# Swapping residues in a nanobody against a putative pterin-4-alpha-carbinolamine dehydratase

The target is a putative pterin-4-alpha-carbinolamine dehydratase from Pseudomonadota.

Target sequence: MVDTSAEDTIAPPLTLRHCRPRAREAALSAEMIAVLLEELPEWRVEGGVLTRLFAFGDYRETIAFVNASAWISQREDHHPELHVGYNRCQVQYVTHEVGGLSENDFICAAMLDALLARG

Starting nanobody, numbered sequentially along its chain: EVQLVESGGGLVQPGGSLRLSCAASGFTSRIAITAWFRQAPGKEREGVSGILANVGITYYADSVKGRFTISSDNAKNTVYLQMNSLRPEDTAVYYCARQAYATGMTLATEYYDYWGKGTLVTVSS

Backbone model:
Amino acid sequence: MVDTSAEDTIAPPLTLRHCRPRAREAALSAEMIAVLLEELPEWRVEGGVLTRLFAFGDYRETIAFVNASAWISQREDHHPELHVGYNRCQVQYVTHEVGGLSENDFICAAMLDALLARG
Amino acid sequence: EVQLVESGGGLVQPGGSLRLSCAASGFTSRIAITAWFRQAPGKEREGVSGILANVGITYYADSVKGRFTISSDNAKNTVYLQMNSLRPEDTAVYYCARQAYATGMTLATEYYDYWGKGTLVTVSS
């Protein structure tokens, strides 16, 4: 008899989850990464890093995004590497304490996508 | 033309509740930091609560924490302030304000570029 206690129960959308310390946890498997990437179509994994290039109309919009993103990073205590140009920002997530990607990377990526959602 | 319009103010008894609304129109920026401020007679305008709308990050002045809740309905471009357990010292004109460039999550007035005309809240028996 198969026990499916948490069962394939509905996990909340990524933007409704919160990051947590991941010490002593394994990095996400390739299979789990593929599943989570389905929710993040503009993100990709390159060299073990979850990344997206955000594009803007000018430097003021770019810096506004950077500033707003910092509040997400501070609240979640999970921080990306940012590469900021005059009209673009490349965001890179990895979870060093697991030696790869964790759910934290995907939660924060989804929150950054949400910053730009039209209401 | 950009616009912020507050509503929901009125007269209420101590211990009562009111819900303020701030409807935004004409803004093209996708990142919205919106806050409520208030000004009581003879006092300086002070920050009450703010929100980074799309991701729901909120902050509150100590004097209202636990009693007031800020929220947003992004589909309606509207920010709300639910005010519970109202006290006479909450009497003020309440203003909605928005940052032009989303500089930071702060209740310092100089960071807010757009202001509504305000709505009066009176708490008295």

All structures and effects described here come from a prediction model rather than measurement, and real binding may differ.

## Trial 1: V55→F

Binder V55, in CDR2, rests against target I72, M111, A114 and L115. V55→F is predicted to weaken binding relative to the reference, meaning the best design so far, here the starting nanobody. The variant has no reliable placement on the target, so its contacts are unknown. A phenyl ring may be too bulky for this hydrophobic patch.

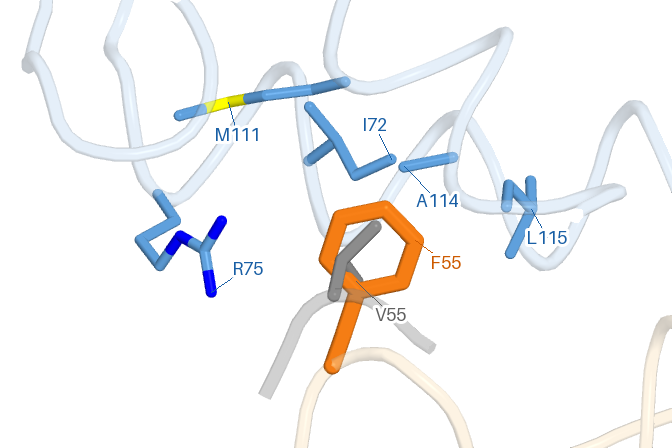
V55→F with target I72, R75, M111, A114 and L115, showing the old side chain in gray, the new one in orange and target residues in blue. Each close-up shows one of several predicted models, with close polar atoms joined by dashes; some don't hold up in repeat predictions, and the text doesn't count them.

## Trial 2: V55→I + I57→T

Next to binder V55 and its hydrophobic patch, binder I57 lies against target W71, I72 and R75. The double variant shows reduced predicted binding, and the reference stays. Its bound arrangement is uncertain. Isoleucine may crowd the patch, or threonine may cover target W71 poorly, but the two effects cannot be separated.

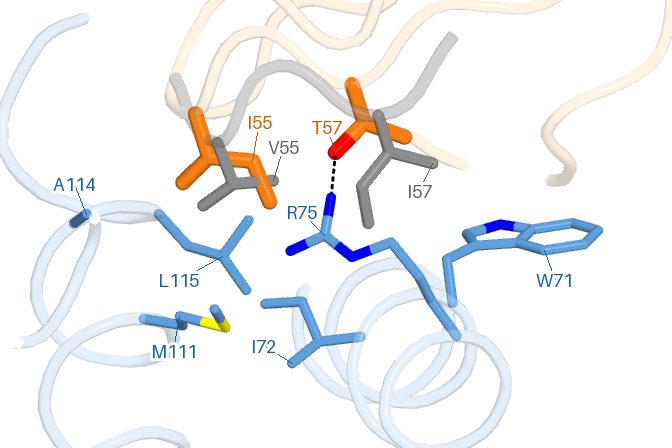
V55→I + I57→T with target W71, I72, R75, M111, A114 and L115.

## Trial 3: V55→Y

This swap puts tyrosine where binder V55 meets target I72, M111, A114 and L115. The binder bearing V55→Y is expected to stick less well than the reference, so valine stays. No dependable contacts emerge. As with phenylalanine, size is the likely problem, and an added hydroxyl offers no rescue.

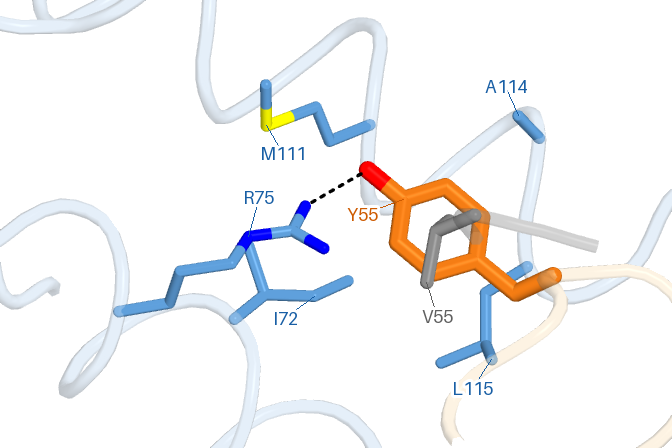
V55→Y with target I72, R75, M111, A114 and L115.

## Trial 4: G56→R

Binder G56, in CDR2, only grazes target R75. G56→R has essentially no effect on predicted binding and is not kept. The arginine makes the same marginal contact, which suggests that this position lies at the rim, with room for a long side chain.

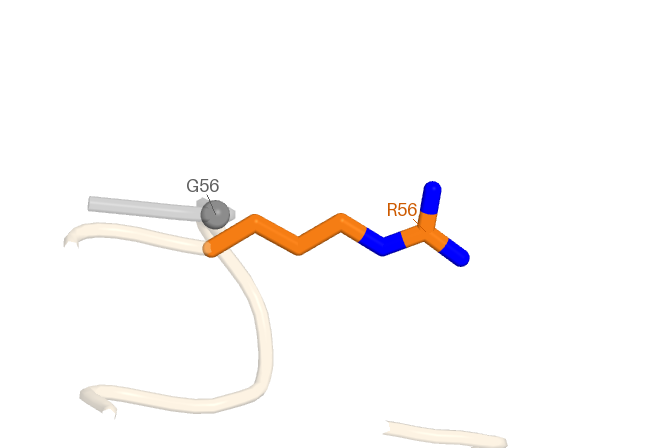
G56→R, with no target residue near enough to draw.

## Trial 5: I31→G

Binder I31, in CDR1, sits against target F65, A68 and L116. The I31→G variant shows reduced binding in the model and is set aside. Its position on the target is unresolved. Glycine has no side chain, so it probably leaves this nonpolar surface uncovered and may also loosen the loop.

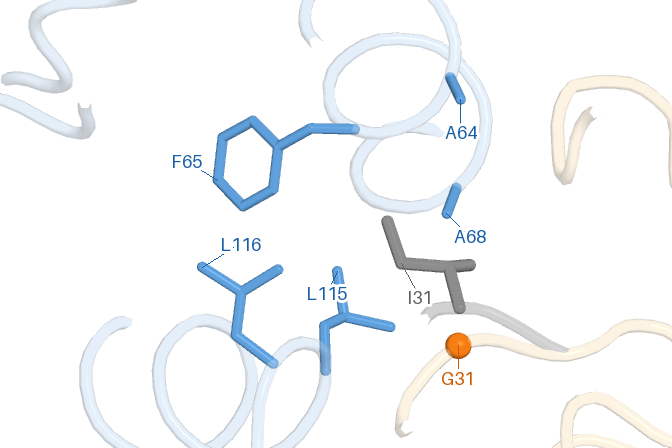
I31→G laid onto the earlier design's pose, with target A64, F65, A68, L115 and L116.

## Trial 6: L52→N

Binder L52, in CDR2, touches target A68 and L115. With L52→N, the binder is predicted to stick worse than the reference, so leucine stays. There is no trustworthy complex to inspect. Asparagine is close to leucine in size, which points to polarity: an amide is costly to bury against side chains that cannot hydrogen-bond to it.

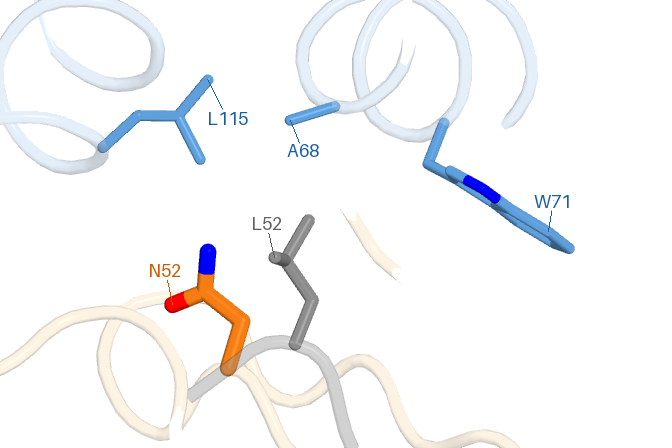
L52→N with target A68, W71 and L115.

## Trial 7: Y101→I

Binder Y101, in CDR3, leans on target R60. Y101→I weakens computed binding and is dropped. The new contacts cannot be established. An aromatic face can lie favorably along an arginine, and a shorter, branched side chain probably cannot take over that role.

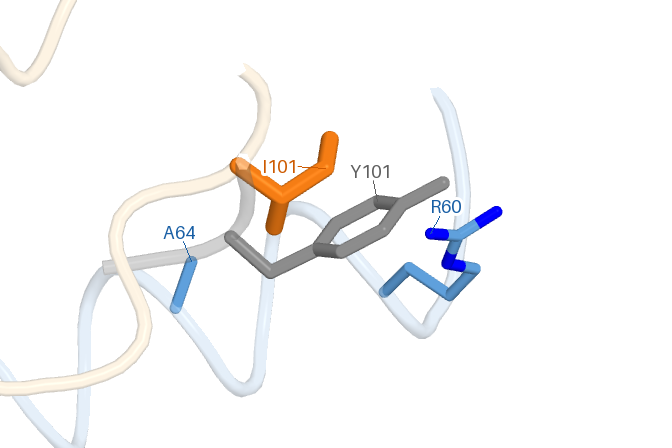
Y101→I with target R60 and A64.

## Trial 8: T28→A + G56→D

Binder T28, in CDR1, hydrogen-bonds through its backbone to target R118, while binder G56 brushes target R75. The T28→A + G56→D variant shows improved predicted binding and becomes the reference.

Binder A28 has no lasting target contact, and binder D56 still only skims target R75, so these contacts do not explain the gain. Aspartate might attract that arginine from a distance, although a positive charge here carried no clear penalty. Neither swap can be credited alone.

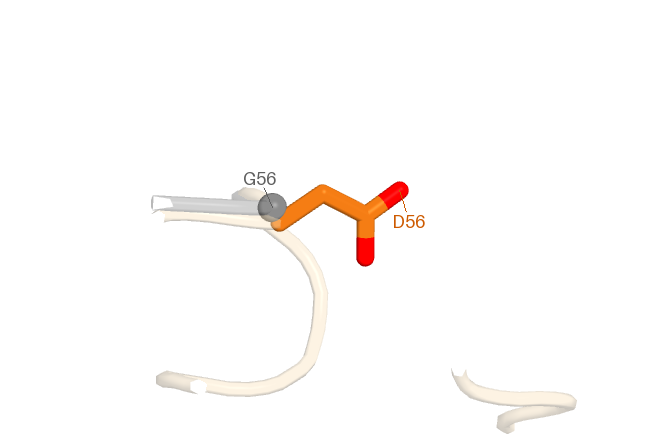
G56→D, with no target residue near enough to draw.

## Trial 9: I31→W

In the new reference, binder I31 nestles against target F65, L115 and L116. The binder bearing I31→W is expected to stick far worse than the reference, which is retained. The variant finds no well-defined seat. Tryptophan is hydrophobic too, but its rigid double ring probably overfills the space between the target helices.

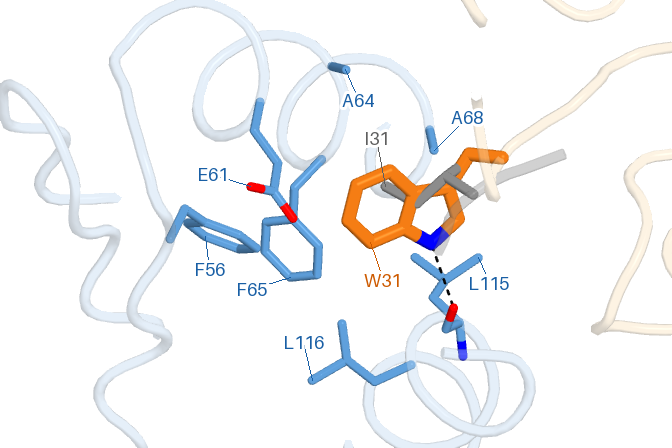
I31→W with target F56, E61, A64, F65, A68, L115 and L116.

## Trial 10: R30→L + V55→H

Binder R30, in CDR1, lightly contacts target A55, F56, L115, L116 and A117, while binder V55 rests on target I72, A114 and L115. R30→L + V55→H greatly weakens predicted binding and is discarded. The resulting complex is too uncertain to describe. A polar ring at binder position 55 plausibly fits poorly, as the earlier rings seemed to, but losing the arginine may also contribute.

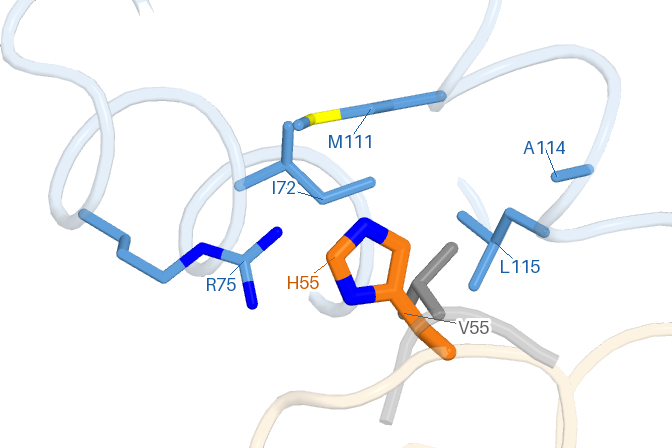
V55→H laid onto the earlier design's pose, with target I72, R75, M111, A114 and L115.

## Trial 11: I31→M

Methionine replaces binder I31 at its contact with target F65, L115 and L116. The I31→M variant shows reduced modelled binding, so isoleucine stays. Methionine keeps those partners and also reaches target A64. Touching more of the target need not help: the flexible chain may fit less snugly, or cost more to immobilize, than branched isoleucine.

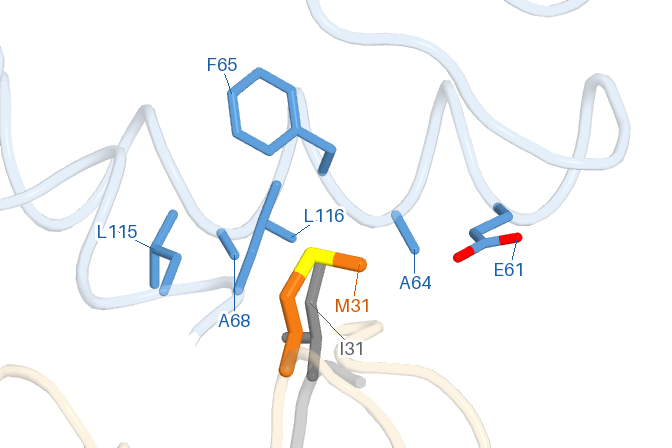
I31→M with target E61, A64, F65, A68, L115 and L116.

## Trial 12: A108→S

Binder A108, in CDR3, makes no persistent contact with the target. The binder bearing A108→S is predicted to stick about as well as the reference, which stays unchanged. Serine does not engage the target either, so its hydroxyl presumably has little to gain or disturb.

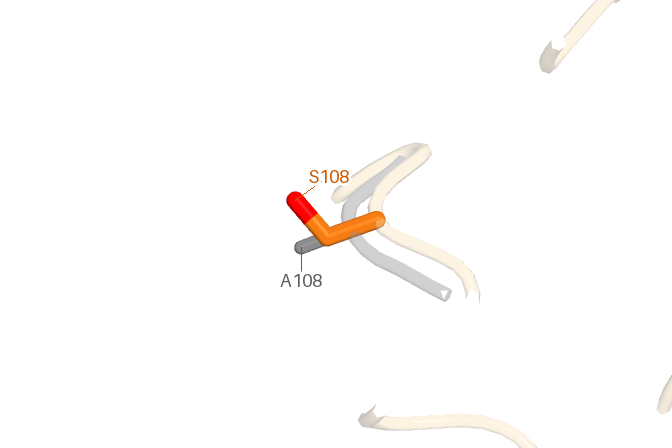
A108→S, with no target residue near enough to draw.

## Trial 13: I31→L + M105→F

Binder I31 meets target F65, L115 and L116, and binder M105, in CDR3, lies on target W71. I31→L + M105→F sharply weakens computed binding, and neither swap is kept. No credible bound arrangement emerges. Both swaps preserve hydrophobic character, so shape is the likelier cause, whether leucine's different branching, phenylalanine's stiff ring or both.

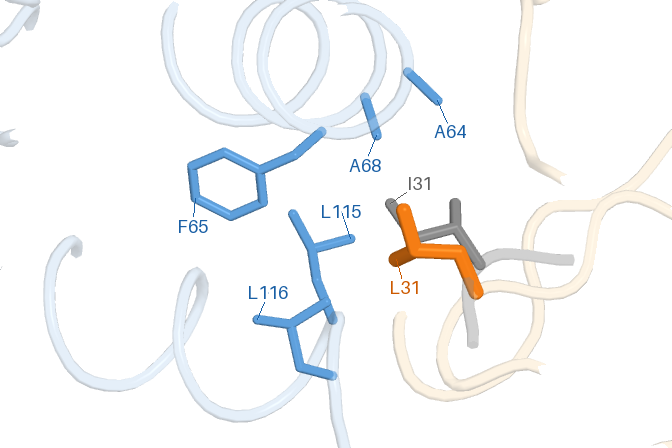
I31→L with target A64, F65, A68, L115 and L116.

## Trial 14: I33→V

Binder I33, in CDR1, has no stable contact with the target. The I33→V variant shows improved predicted binding and becomes the reference, keeping T28→A + G56→D.

Although smaller, valine now touches target W71. Elsewhere, binder R30 settles against target R118, and the backbone of binder A102 hydrogen-bonds to target N67. Trimming the side chain may let the surrounding loops sit more closely on the target.

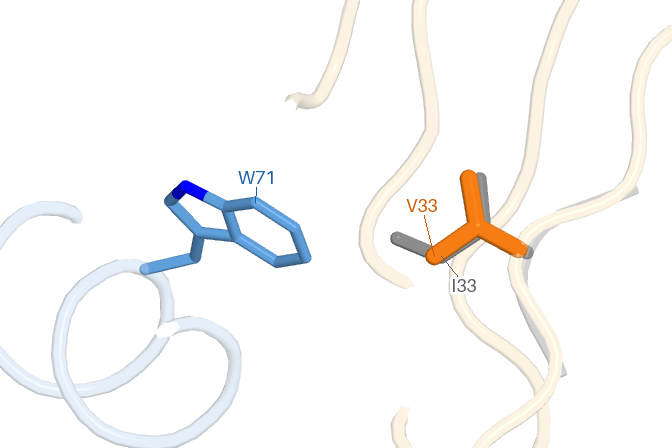
I33→V with target W71.

## Trial 15: G104→A

Binder G104, in CDR3, makes only glancing contact with target W71. The binder bearing G104→A is expected to stick better than the reference, and the swap is kept.

Alanine's contact with target W71 remains faint, and binder N54 loses its hydrogen bond to the backbone of target A117, so the contacts do not account for the gain. One possibility is that alanine, being less flexible than glycine, steadies CDR3 in its bound shape.

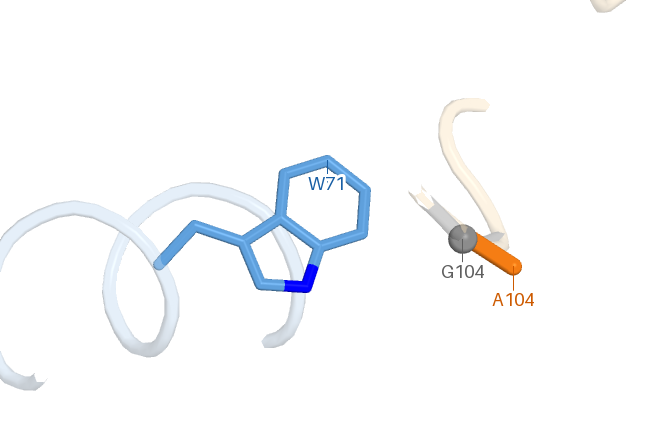
G104→A with target W71.

## The resulting design

The best design overall carries T28→A + I33→V + G56→D + G104→A. It is predicted to bind far better than the starting nanobody, and its interface is modelled with confidence.

Final sequence: EVQLVESGGGLVQPGGSLRLSCAASGFASRIAVTAWFRQAPGKEREGVSGILANVDITYYADSVKGRFTISSDNAKNTVYLQMNSLRPEDTAVYYCARQAYATAMTLATEYYDYWGKGTLVTVSS

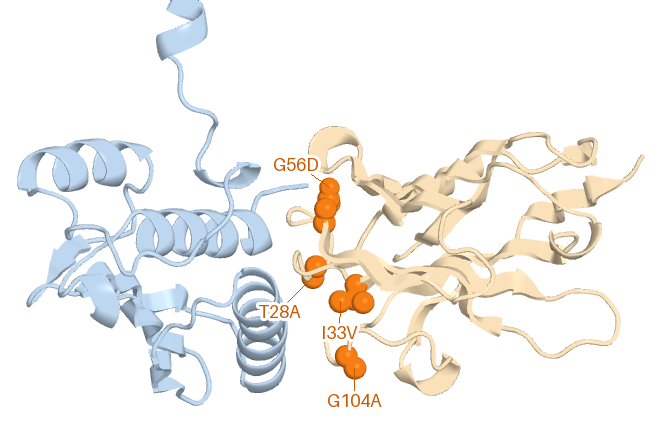
The whole final complex, with the target in pale blue, the binder in pale orange and side chains that differ from the start as orange spheres.

## What this target wants from a binder

The predictions favor closely fitted aliphatic side chains on the target's largely hydrophobic helical face. Binder I31 covers target F65 and L116, binder L52 covers target A68, W71 and L115, and binder V55 covers target I72, M111 and L115. Binder V33, I57, A102 and M105 also gather around target W71, with valine preferred over isoleucine at position 33. The case for keeping binder I57 and M105 is less direct, since each changes only alongside another swap.

Around this core, the predictions favor aromatic binder Y101 against target R60 and E61. Hydrogen bonds link the side chains of binder R30 and N54 to the target backbone, and the backbones of binder V55 and A102 to target R75 and N67, respectively. Alanine at binder position 104 is also favored, as is the pair A28 and D56.

The swaps to avoid, on these predictions, are rings at binder position 55, a polar amide at 52, isoleucine at 101, and glycine, tryptophan or methionine at 31. The computed gains come from leaving the hydrophobic core intact and placing small side chains around it.